User: The target is a STAS domain-containing protein from Desulfonatronovibrio.

Target sequence: MANFEVSSDSTKAVMNLQGNLNVEHASELHRMILETLQKHEVVQIDMSNVESVDLTFLQLVCALYKEAVRGGKRLIFEPIPHRIVKKAEKMGFTEEYTGGYFWKGDVDA

Starting minibinder: SEEEEEERRIRRKYEVMKAKLAEIKRQVERGLMSPSNRLHRPLFEFSIETLIELAREAGSELLPEIKEVREEFYRR

The predicted pose of the binder on its target:
Amino acid sequence: MANFEVSSDSTKAVMNLQGNLNVEHASELHRMILETLQKHEVVQIDMSNVESVDLTFLQLVCALYKEAVRGGKRLIFEPIPHRIVKKAEKMGFTEEYTGGYFWKGDVDA
Amino acid sequence: SEEEEEERRIRRKYEVMKAKLAEIKRQVERGLMSPSNRLHRPLFEFSIETLIELAREAGSELLPEIKEVREEFYRR
């Protein structure tokens, strides 16, 4: 099950995603995030309550970063559970391997 | 040494390739993706292109399996 809440002003939205973000929800997630990007200059995706992701969601993230750049928008995924960052890395989804179209892998500083 | 570093790099690419292939194979076998879906098809093709590149660099013996998964996706 994938759910979200949006908290926004005219320039920034925060989308709080929950549950299992996978191929079965990919079309809905793509549509909702793109619509939010169209309405705001900055969209922050809070993944703290996400239970799982799959390959399709990770590829969707890459596609959404490309769409954000094309539209002159800023897309930010933060915070991201460490287990999800690790899964993405195992599947080759890092900022380096995507040419800059993905979240940063290590957020501890 | 440079040889040890290159071997680690290629091994990492092979491990990434195996993880991606296993997942996309599962999705195709379970009918979770459709070639007529406007989101699924380009995401699937991007995965396949990435897998072919990784295989050429790190494990060309897996190329037949990658191609079989692609054929199965389009059989639907």

Advisor: All structures and binding outcomes discussed here are computed by a model, and none is measured.

User: The first mutant is K20F/Q27L. Binder K20 touches target M91 and hydrogen-bonds to its backbone, while binder Q27 hydrogen-bonds to target D54 and T56. What happens?

Advisor: Predicted affinity decreases sharply, and the model cannot place the binder reliably. Neither new side chain can form those hydrogen bonds, though either loss could be responsible.

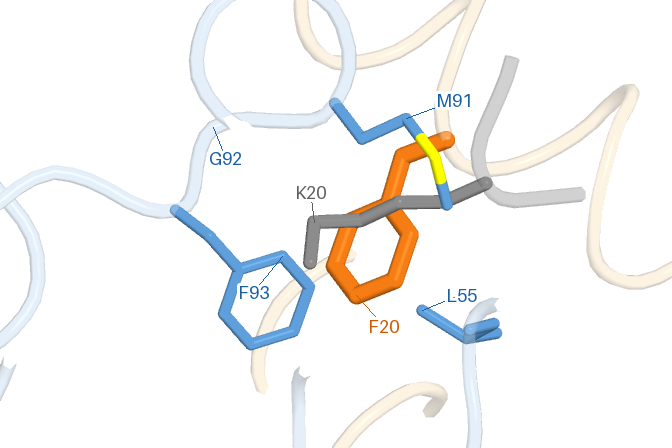
K20F near target L55, M91 and G92, with the old side chain gray, the new one orange and target residues blue. The close-ups each come from a single predicted structure, whose polar contacts are dashed; the text goes by what most predictions agree on, which may be fewer bonds.

User: What about F44L/F46L? Binder F44 has no consistent target contact, and F46 rests against target Q59.

Advisor: It ranks far lower, with no dependable pose. Shrinking both aromatics might weaken the interface or the binder's own packing.

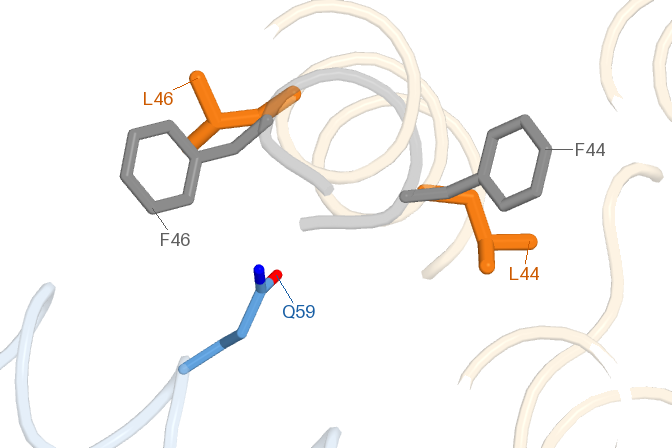
F44L/F46L overlaid on the earlier pose, near target Q59.

User: Next is A19F/E23Y. Binder A19 grazes target K90 and M91; E23 touches target L55 and M91, close to the like-charged D54.

Advisor: The predicted effect is strongly negative, and the binding mode becomes uncertain. Two added rings may crowd this patch, outweighing any relief of charge repulsion.

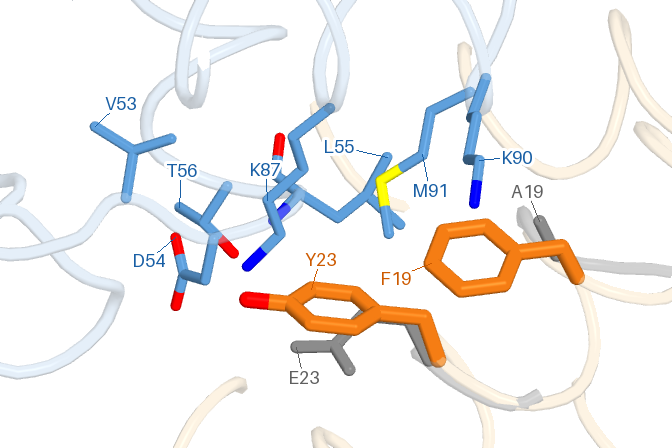
A19F/E23Y overlaid on the earlier pose, near target D54, L55, K90 and M91.

User: And Q27K/F46L, changing the binder residues that bond to target D54 and T56 and touch target Q59?

Advisor: By the model, it is much less likely to bind. Lysine could in principle pair with target D54, but no reliable complex emerges to support that.

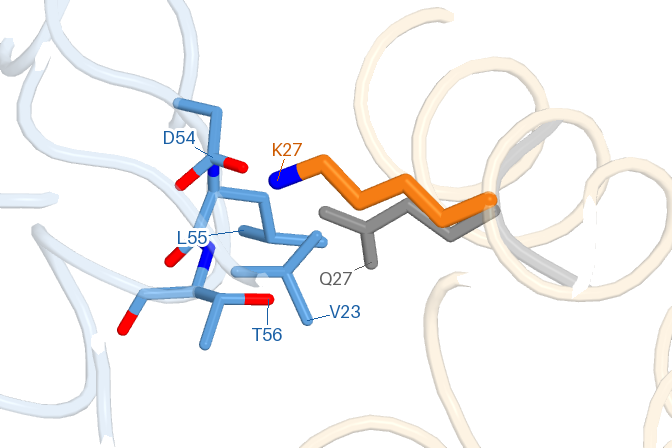
Q27K overlaid on the earlier pose, near target D54 and T56.

User: How does L39V/S47I fare? Binder L39 lies against target A26, S27, H30 and L60, and S47 hydrogen-bonds to target Q59.

Advisor: Predicted affinity increases greatly, making this the incumbent. Binder V39 keeps target A26, S27 and H30, while binder L43 takes over target L60. Binder I47 meets target L55 and Q59, and binder N37 gains a hydrogen bond to target S27. The smaller valine may let the helix settle while isoleucine adds nonpolar contact, but their contributions cannot be separated.

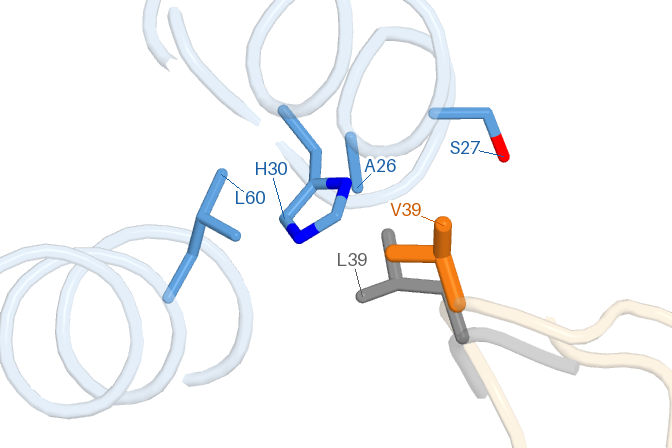
L39V beside target A26, S27, H30 and L60.

User: On that incumbent, consider K13L/F46L. Binder K13 makes no lasting target contact, and F46 is the ring by target Q59.

Advisor: It is far inferior by the score and lacks a trustworthy pose. F46L recurs in several losses so far, but always with a partner, so its role is unsettled.

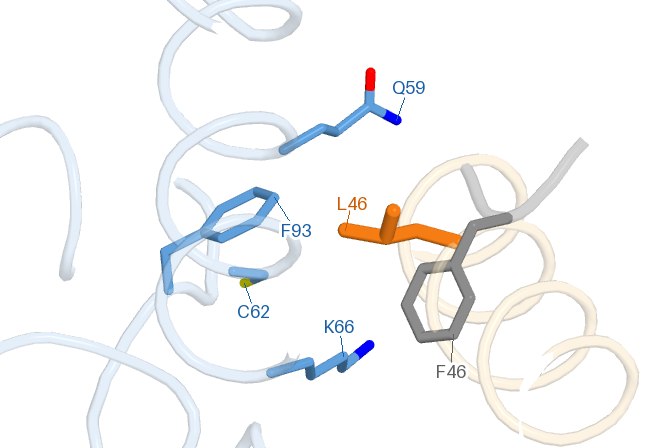
F46L near target Q59, C62, K66 and F93.

User: What of V16I/Q27L? Binder V16 touches target M91 and G92; Q27 touches target V23 and bonds to D54 and T56.

Advisor: It ranks about level, so the incumbent stays. Binder I16 additionally reaches target Y97, and L27 retains only target V23. Those hydrogen bonds appear dispensable here, unless the extra contact offsets their loss.

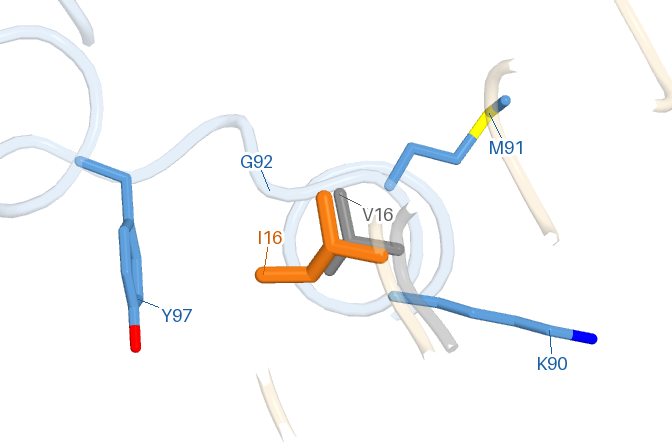
V16I near target M91, G92 and Y97.

User: Then E23K/L43N? Binder E23 sits by target D54, L55 and M91, and L43 against target Q59 and L60.

Advisor: The predicted effect is heavily negative, leaving the placement unresolved. Asparagine probably suits target L60 poorly, and lysine, though complementary to target D54, may be repelled by target K87.

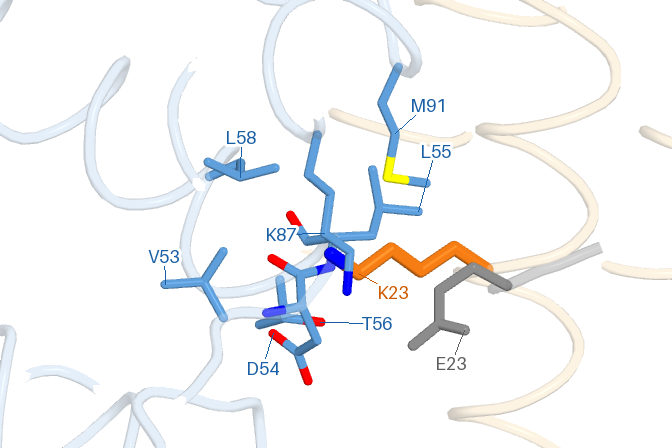
E23K overlaid on the earlier pose, near target D54, L55 and K87.

User: Take V39I/L43M. Binder V39 contacts target A26, S27 and H30, and L43 contacts target Q59 and L60.

Advisor: This mutant ranks far lower, without a convincing pose. Both mutations preserve hydrophobicity, so shape may matter closely in this region.

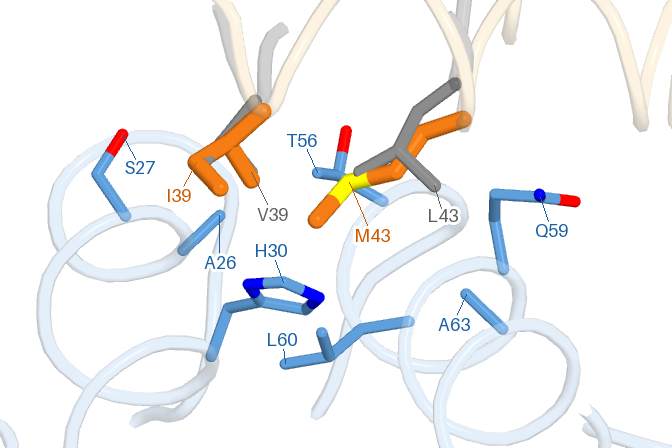
V39I/L43M near target A26, S27, H30, Q59 and L60.

User: How about V16I/P42W? Binder V16 lies on target M91 and G92, while P42 has no regular target contact.

Advisor: It is superior by the score and becomes the incumbent. Binder I16 again reaches target Y97, and W42 lies against target H30 and A63. Since V16I brought no net gain with Q27L, the broad tryptophan ring is the likelier contributor, and replacing proline may also steady the helix. Neither mutation is tested alone.

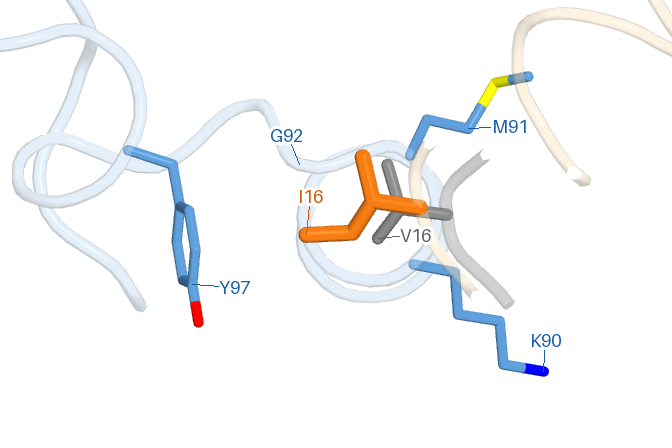
V16I near target K90, M91, G92 and Y97.

User: From there, L32E/W42Q? Binder L32 only brushes target V23, and W42 covers target H30 and A63.

Advisor: Predicted affinity decreases steeply, and no clear binding mode remains. Losing the ring is a plausible cause, as is putting a charge beside the nonpolar target V23.

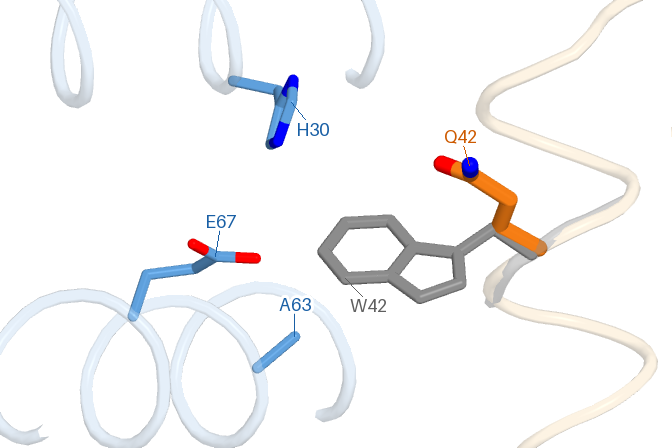
W42Q overlaid on the earlier pose, near target H30, A63 and E67.

User: And H40Y/L43Y? Binder H40 touches target V23 and hydrogen-bonds to its backbone; L43 meets target Q59 and L60.

Advisor: The model finds it much less likely to bind and cannot settle on a pose. Tyrosines may be too bulky here. Polar, flexible and aromatic replacements of binder L43 all accompany large losses, suggesting a leucine-shaped site, although each has a partner mutation.

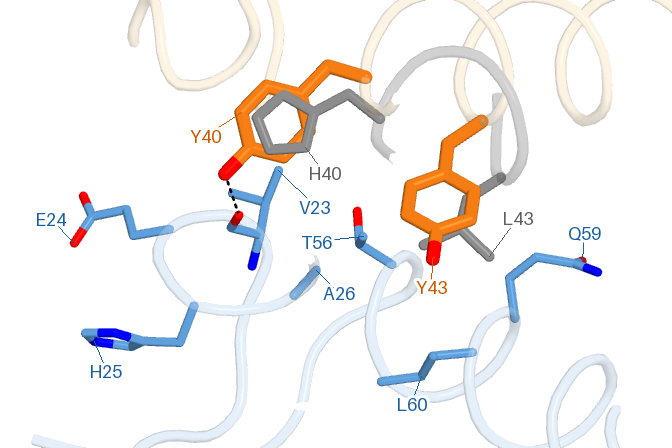
H40Y/L43Y near target V23, A26, Q59 and L60.

User: What does K20F/Q27M do? Binder K20 bonds to the backbone of target M91, and Q27 to target D54 and T56.

Advisor: It is greatly inferior by the score, with an unreliable placement. Both K20F mutants lose heavily, whereas Q27L is tolerated alongside V16I. That points toward binder K20, perhaps because phenylalanine cannot donate its hydrogen bond.

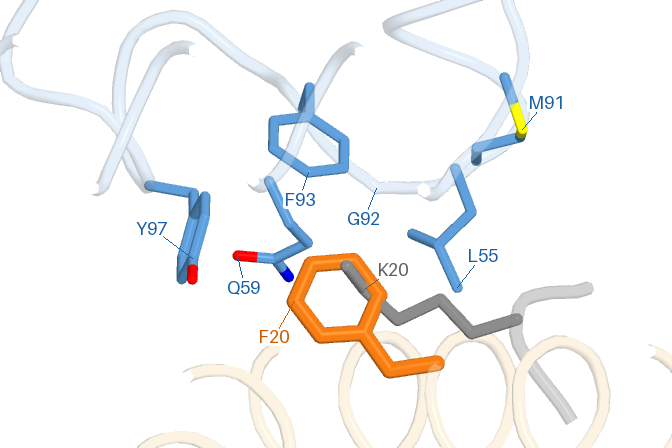
K20F near target L55, M91, G92 and F93.

User: Next is E23K/I24V. Binder E23 touches target L55 and M91, and I24 also touches target L55.

Advisor: The predicted effect is again strongly negative, with no credible complex. Lysine may sit badly near target K87, or the shorter valine may leave target L55 less covered.

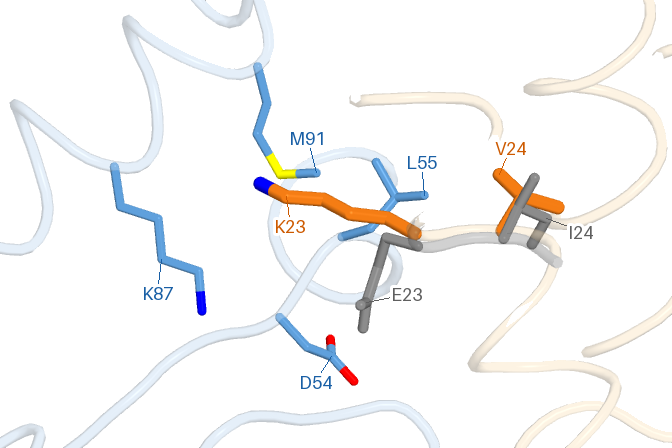
E23K/I24V overlaid on the earlier pose, near target D54, L55, K87 and M91.

User: What about Q27L/F46L? Binder Q27 hydrogen-bonds to target D54 and T56, and F46 leans on target Q59.

Advisor: It ranks higher and is the new incumbent. Binder L27 only skims target V23, D54 and T56, while L46 keeps target Q59. Elsewhere, binder K20 regains close contact with target M91, and binder M33 meets target T56. The interface may settle differently with W42 present, but the contacts do not really explain why mutations seen in earlier losses now come out ahead.

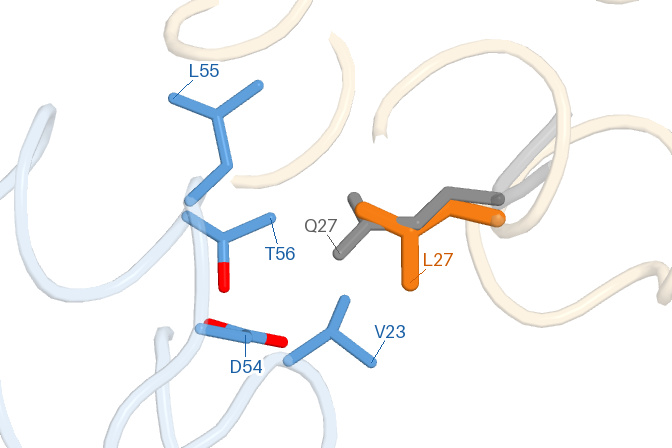
Q27L near target V23, D54 and T56.

User: On that design, E23G/L32M? Binder E23 now touches target D54, L55 and M91, bonds to the L55 backbone and forms a salt bridge with target K87. Binder L32 grazes target V23.

Advisor: Predicted affinity is essentially unchanged, and the incumbent stands. Binder G23 hardly reaches target L55, while M32 sits more fully against target V23. Relief of repulsion from target D54, or the methionine contact, may balance the lost interactions.

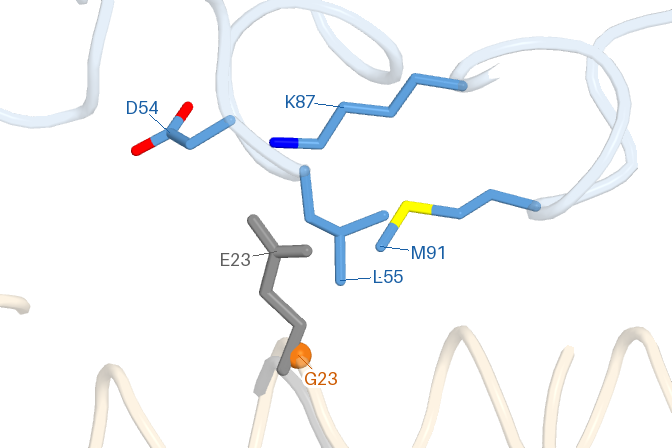
E23G near target D54, L55, K87 and M91.

User: And R12A/I16S? Binder R12 lightly contacts target E89, T94 and E96, and I16 touches target M91 and G92.

Advisor: The two designs rank about equally, so neither mutation is kept. Binder A12 has no persistent contact, and S16 retains only target M91. This edge of the interface seems to contribute little.

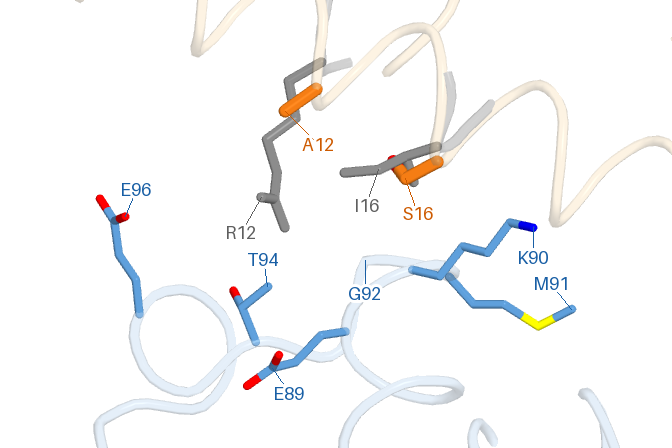
R12A/I16S near target E89, M91, G92, T94 and E96.

User: Which design is best overall, and what does this target want?

Advisor: The best carries V16I/Q27L/L39V/P42W/F46L/S47I. It ranks far above the start and has a confidently predicted interface.

Final sequence: SEEEEEERRIRRKYEIMKAKLAEIKRLVERGLMSPSNRVHRWLFELIIETLIELAREAGSELLPEIKEVREEFYRR

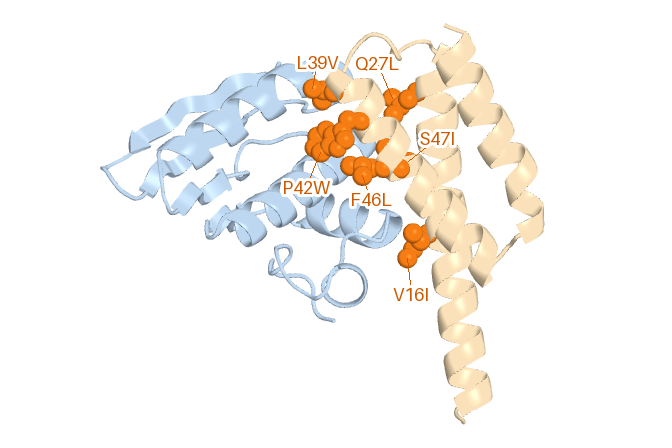
The final complex, with the target pale blue, the binder pale orange and mutated side chains as orange spheres.

The predictions favor closely fitted nonpolar side chains on the binder's second helix: compact V39 against target A26, S27 and H30; broad W42 over target H30, L60 and A63; L43 against target Q59 and L60; and I47 against target L55 and Q59. Hydrogen bonds complete the site, from binder K20 to the backbone of target M91, binder H40 to the backbone of target V23, and binder N37 to target S27.

Leucines at binder positions 27 and 46 are favored together in the final background, while positions 12 and 16 accept small residues. Binder position 23 accepts glutamate, or glycine alongside M32, but lysine and tyrosine appear only in large predicted losses. With the caution that every mutation comes paired, the predictions also advise against phenylalanine at binder position 20, extra bulk at 39 or 40, a negative charge at 32, and giving up W42 or L43.